The surface this nanobody covers is a mostly helical patch on an OTU domain-containing protein from Paramecium. One helix runs through it, mixing hydrophobic side chains with acidic and amide ones, and a glutamine-rich helix and the end of another lie alongside.

The target sequence is: MIDVKGDGNCLFRCVALALQGTQNTHHDFRLMCANIIQENQTLFKDKIHQGMLKQYDPQKDVFQQYVQQVQNGQIMGGLIELQALSLGLNVEFNVEGIGNKLLDIGLSHNPKKQIELCRIKNDKYKDGHYMFKKIHKIKKKK

The starting binder, a 114-residue VHH, is: QVQLQESGGGLVQAGGSLRLSCAASGSLIRGLSVGWYRQAPGKQREFVAISRVLRIDYAGSVKGRFTISRDNAKNTVYLQMNSLEPEDTAVYYCNVRIGRDSYWGQGTQVTVSA

Residues are numbered sequentially along each chain, not by an antibody scheme. Nothing here comes from an experiment: the structures and all effects on binding are a model's predictions.

At the start, CDR1 makes most of the contact. Binder Ser27 and Leu28 meet target Asp28, binder Arg30 rests on target Met32, and binder Leu32 on target Leu31. The backbone of binder Gly31 hydrogen-bonds to target Asn35, and binder Ser33 bonds to target Glu39. In CDR2, Leu54 lies against target Leu87, and in CDR3, Ile98 touches target Leu31. Each mutant is made from, and compared with, the best design so far, which I call the parent.

Mutating binder glycine 31 to tryptophan, in CDR1, is disfavored by the calculation. The glycine brings its backbone close enough to bond to target Asn35, whereas the mutant has no reliable bound arrangement. A bulky indole may not fit where the loop runs so close to the helix, or the loop may need glycine's flexibility. The starting design remains the parent.

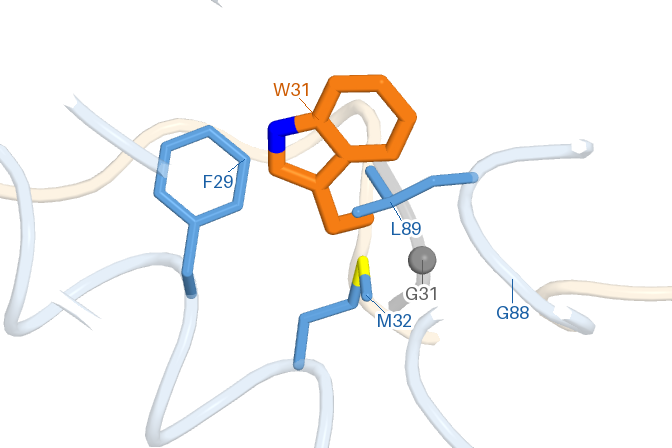
Binder glycine 31 to tryptophan, with the old side chain in gray, the new one in orange, and target Phe29, Met32, Gly88 and Leu89 in blue. Dashes in these pictures mark polar contacts in a single prediction; the text goes by what most predictions agree on, which may be fewer bonds.

Next door, binder arginine 30 to lysine has a negative predicted effect. Arginine lies against target Met32, and with lysine the model cannot place the binder with confidence. Both side chains are long and positively charged, and the contacts do not explain the difference.

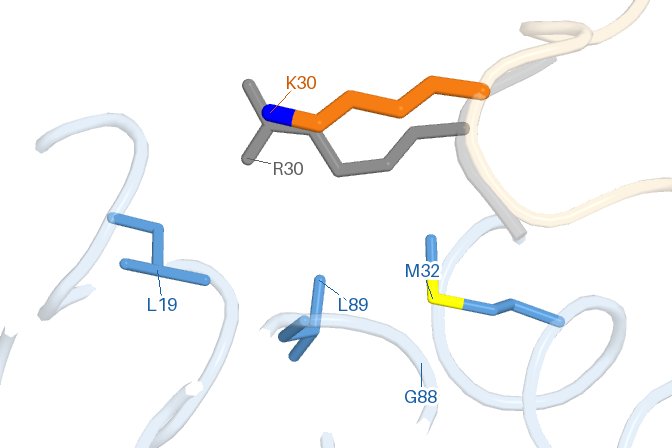
Binder arginine 30 to lysine, shown with target Leu19, Met32, Gly88 and Leu89.

In CDR2, changing leucine 54 to isoleucine is predicted to diminish binding. Leucine makes a hydrophobic contact with target Leu87, and the mutant's placement is too uncertain to say what replaces it. Isoleucine has the same size but branches nearer the backbone, so shape may matter here as well as hydrophobicity.

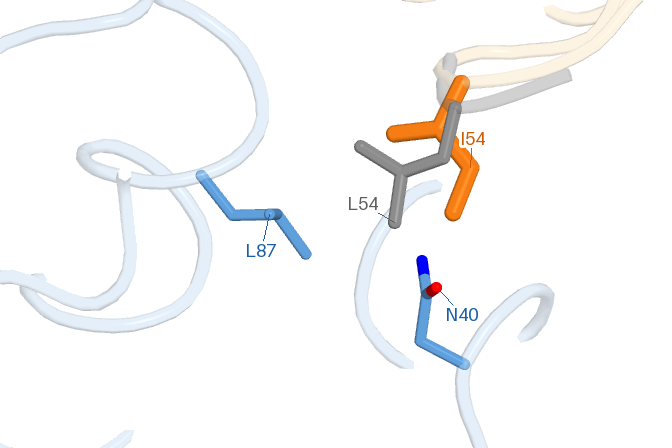
Binder leucine 54 to isoleucine, with target Asn40 and Leu87.

The same swap in CDR1, leucine 32 to isoleucine, is disfavored. The parent's leucine nestles against target Leu31, while the mutant yields no trustworthy complex. Moving the branch point plausibly spoils the fit between the two side chains or crowds the binder's own loop.

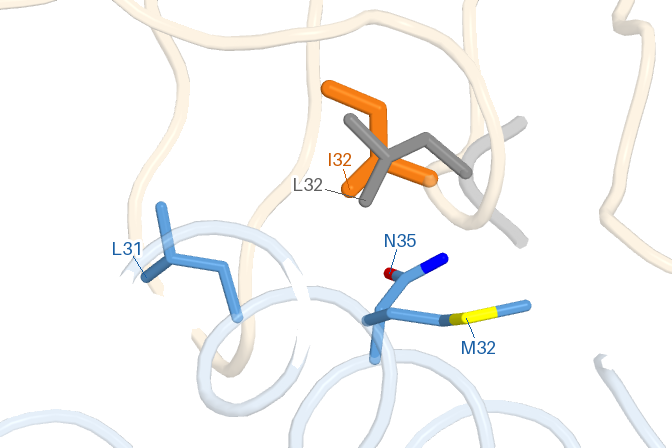
Binder leucine 32 to isoleucine, beside target Leu31, Met32 and Asn35.

For serine 27 to aspartate, also in CDR1, the predicted effect is negative. Serine hydrogen-bonds to target Asp28, and the mutant does not settle into a dependable position. The likely reason is electrostatic: a hydroxyl can donate a hydrogen bond to a carboxylate, but a second carboxylate normally repels it.

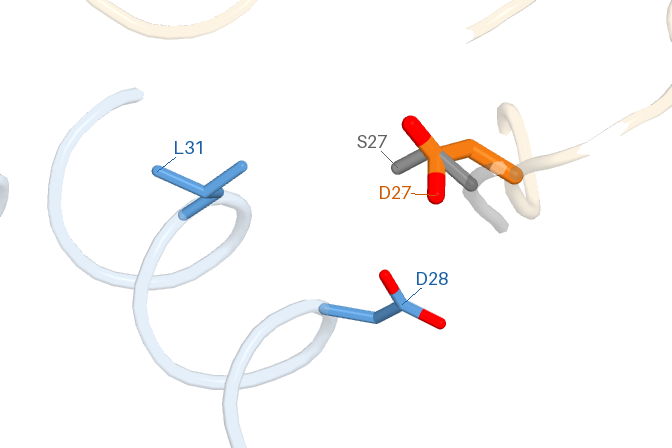
Binder serine 27 to aspartate, with target Asp28 and Leu31.

Changing binder arginine 30 to leucine leaves predicted binding about the same. Leucine rests on target Met32 just as arginine does, and binder Val53 picks up a contact with target Gly88. This suggests that a hydrocarbon chain can do arginine's job here without the charge. With no clear gain, the parent is still the starting design.

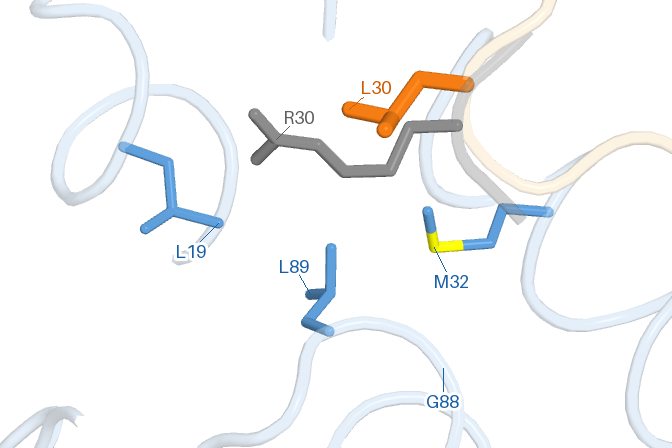
Binder arginine 30 to leucine, near target Leu19, Met32, Gly88 and Leu89.

The CDR1 mutation leucine 28 to alanine is predicted to boost binding. Leucine presses against target Asp28, a charged group that makes a poor partner for a hydrophobic side chain, while alanine only grazes it. Over in CDR3, the backbones of Arg97 and Gly99 gain hydrogen bonds to target Asn35. My reading is that removing bulk at one edge lets the binder seat itself better along the helix. This mutant becomes the parent.

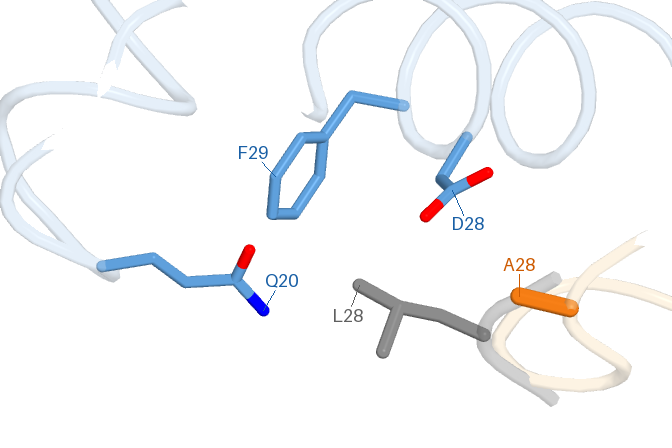
Binder leucine 28 to alanine, with target Gln20, Asp28 and Phe29.

On the Ala28 parent, binder leucine 32 to tyrosine is strongly disfavored. Leucine's contact with target Leu31 gives way to a complex the model cannot define reliably. A rigid ring tipped with a hydroxyl is probably too large for the space that leucine fills.

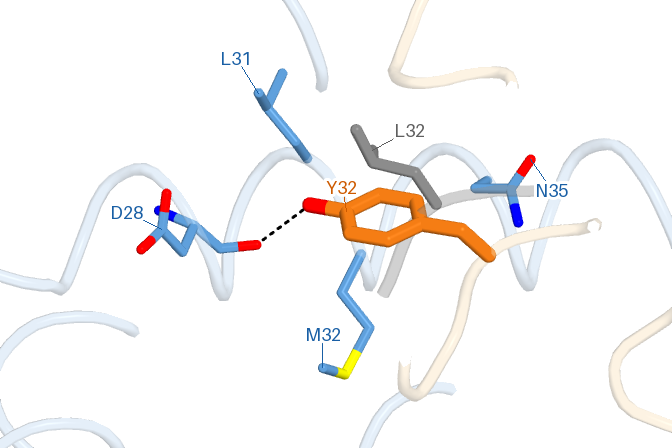
Binder leucine 32 to tyrosine, among target Asp28, Leu31, Met32 and Asn35.

Serine 33 to glycine, in CDR1, has a large negative predicted effect. Serine hydrogen-bonds to target Glu39, and without it no convincing bound structure emerges. Glycine removes a hydroxyl suited to that carboxylate and also loosens the backbone, and either change could contribute.

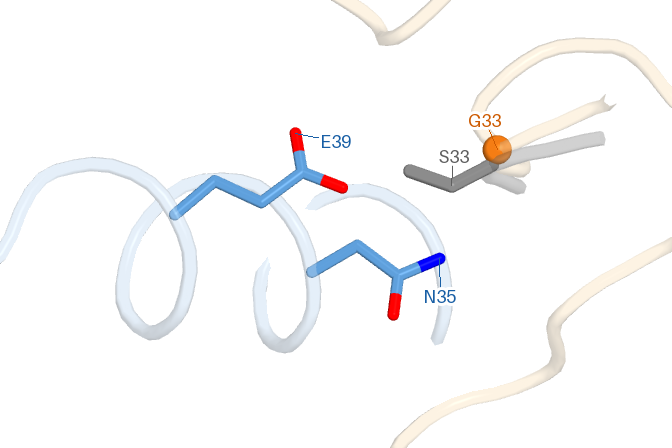
Binder serine 33 to glycine, with target Asn35 and Glu39.

In CDR3, the calculation strongly favors arginine 100 to valine. Arginine makes a hydrogen bond to target Gln64. Valine instead sits against target Val67 and Gln68, and its backbone bonds to target Gln71. A compact hydrophobic side chain seems to let the loop lie close along the glutamine-rich helix, where the main chain can reach an amide partner. Binder Gly31 loses its bond to target Asn35, apparently an affordable price. The new parent carries Ala28 and Val100.

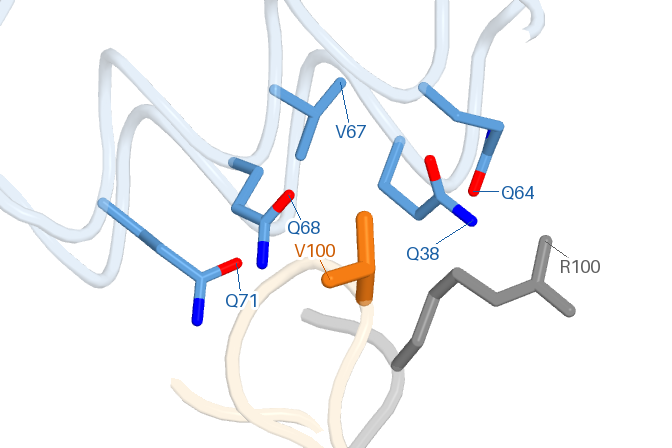
Binder arginine 100 to valine, with target Gln38, Gln64, Val67, Gln68 and Gln71.

Back in CDR1, leucine 32 to phenylalanine is predicted to diminish binding sharply. The ring keeps the contact with target Leu31 and extends to target Met32. Meanwhile, target Asn35 regains its bond to the backbone of binder Gly31 and loses the one to binder Arg97. I infer that the added bulk shifts how the loops sit on the helix. Together with isoleucine and tyrosine, this points to a site that prefers leucine's particular shape.

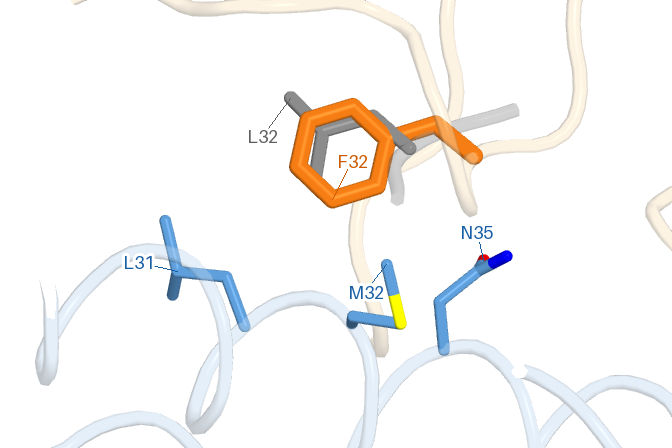
Binder leucine 32 to phenylalanine, beside target Leu31, Met32 and Asn35.

With glycine 99 to phenylalanine in CDR3, the predicted effect is strongly negative. Glycine's backbone bonds to target Asn35, and the mutant's docking is too doubtful to interpret. There is probably little room for a ring where the main chain approaches the target so closely.

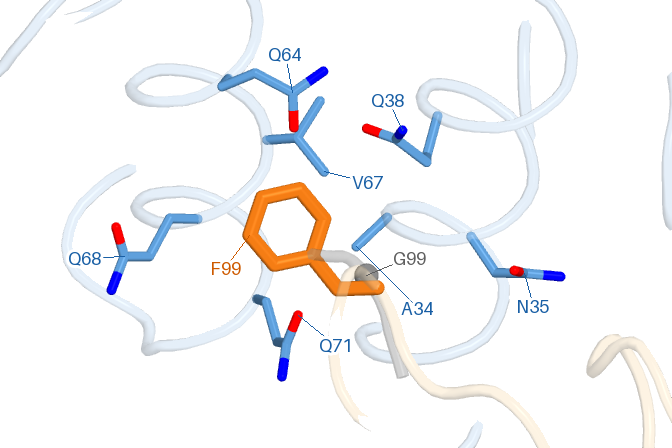
Binder glycine 99 to phenylalanine, with target residues including Ala34, Asn35, Gln38, Val67 and Gln71.

Mutating binder arginine 30 to glycine is roughly neutral in the calculation. In the current parent, arginine only brushes target Gln20, Asp28 and Leu89, and glycine makes no lasting contact at all. Arginine seems to contribute little on balance, so removing it costs little. The parent keeps Arg30.

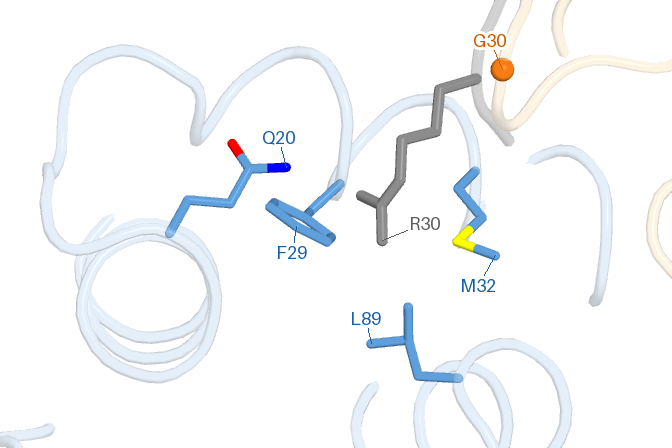
Binder arginine 30 to glycine, with target Gln20, Phe29, Met32 and Leu89.

At the same position, arginine 30 to methionine is favored by the calculation. In place of arginine's glancing contacts, methionine lies against target Asp28 and Phe29. Its flexible, uncharged, sulfur-containing chain suits an aromatic neighbor, which may explain the gain. Since leucine is neutral here, albeit on an earlier parent, reach and shape may count as well as hydrophobicity. Met30 joins Ala28 and Val100 in the parent.

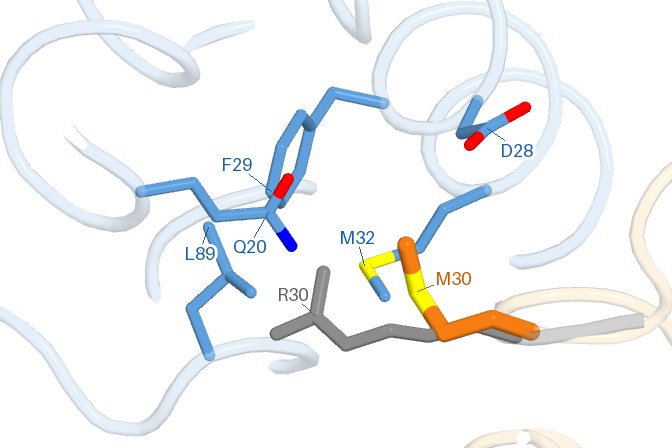
Binder arginine 30 to methionine, with target Gln20, Asp28, Phe29, Met32 and Leu89.

Changing binder valine 100 to arginine, the starting residue, has a negative predicted effect. In this parent, valine lies along target Gln64, Val67 and Gln68, with its backbone bonded to target Gln71. Arginine trades that spread for packing and a hydrogen bond at Gln64 alone. Binder Gly31 recovers its bond to target Asn35 and binder Ile98 gains packing against target Gln71, but these do not appear to compensate. The preference for valine therefore holds with Met30 present, and Val100 stays.

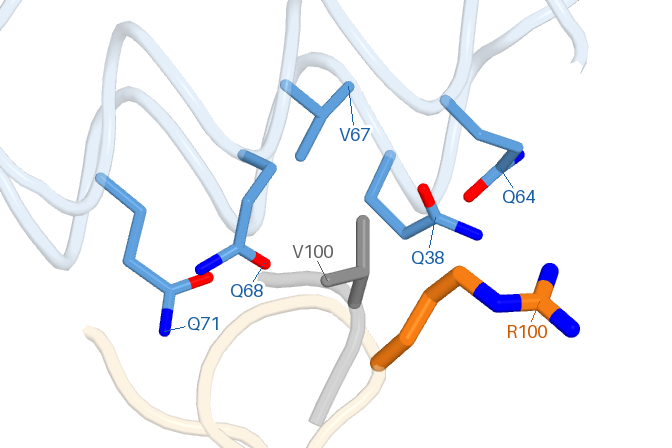
Binder valine 100 to arginine, with target Gln38, Gln64, Val67, Gln68 and Gln71.

The CDR3 mutation glycine 99 to proline is heavily disfavored. Proline touches target Ala34, Asn35, Gln38, Val67 and Gln71, but glycine's backbone bond to Asn35 is gone. So are the backbone bonds from binder Arg97 to target Asn35 and from binder Ile98 to target Gln71, along with the contact between binder Met30 and target Asp28. Binder Gly31 does regain its bond to Asn35. Proline has no amide hydrogen and restricts the backbone, so it likely disrupts the loop's hydrogen bonding by more than its added contact can repay. The parent keeps Gly99.

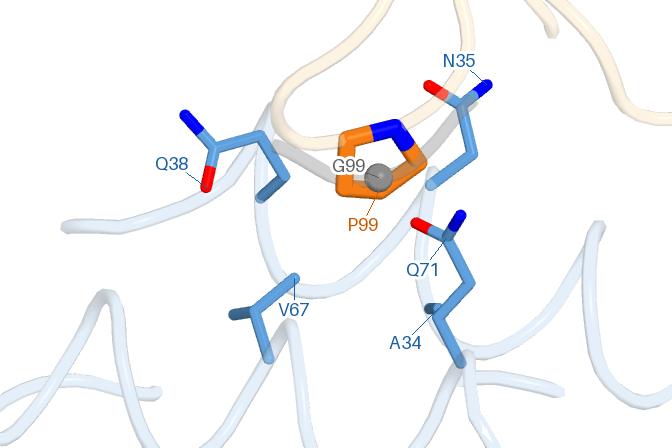
Binder glycine 99 to proline, among target Ala34, Asn35, Gln38, Val67 and Gln71.

The best design overall combines leucine 28 to alanine, arginine 30 to methionine and arginine 100 to valine. The calculation favors it over the start by a wide margin, and its interface is predicted with confidence.

Its sequence is: QVQLQESGGGLVQAGGSLRLSCAASGSAIMGLSVGWYRQAPGKQREFVAISRVLRIDYAGSVKGRFTISRDNAKNTVYLQMNSLEPEDTAVYYCNVRIGVDSYWGQGTQVTVSA

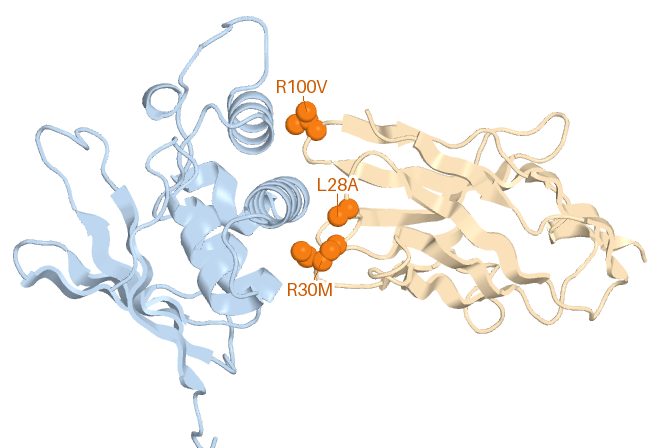
The whole final complex, with the target in pale blue, the binder in pale orange, and the side chains that differ from the start as orange spheres.

For this target, the predictions favor a CDR3 that lies close and bonds through its backbone: binder Arg97 and Gly99 to target Asn35, and binder Ile98 and Val100 to target Gln71, which binder Asp101 also hydrogen-bonds. Binder position 99 does best as glycine, and position 100 as a compact hydrophobic residue, valine, against target Gln64, Val67 and Gln68.

In CDR1, they favor a small residue at 28, methionine at 30 against target Asp28 and Phe29, leucine at 32 sharing target Leu31 with binder Ile98, and serine at 33 facing target Glu39. In CDR2, Arg52 forms a salt bridge with that same glutamate and Val53 rests on target Ile36, though neither is tested by mutation.

The binder changes they argue against are aspartate at 27 near target Asp28, lysine at 30, isoleucine for leucine at 32 or 54, aromatic rings at 31, 32 or 99, glycine at 33, proline at 99 and arginine at 100. Touching more of the target is not enough in itself: predicted binding is best when side chains fit their patch and leave the CDR3 backbone bonded to target Asn35 and Gln71.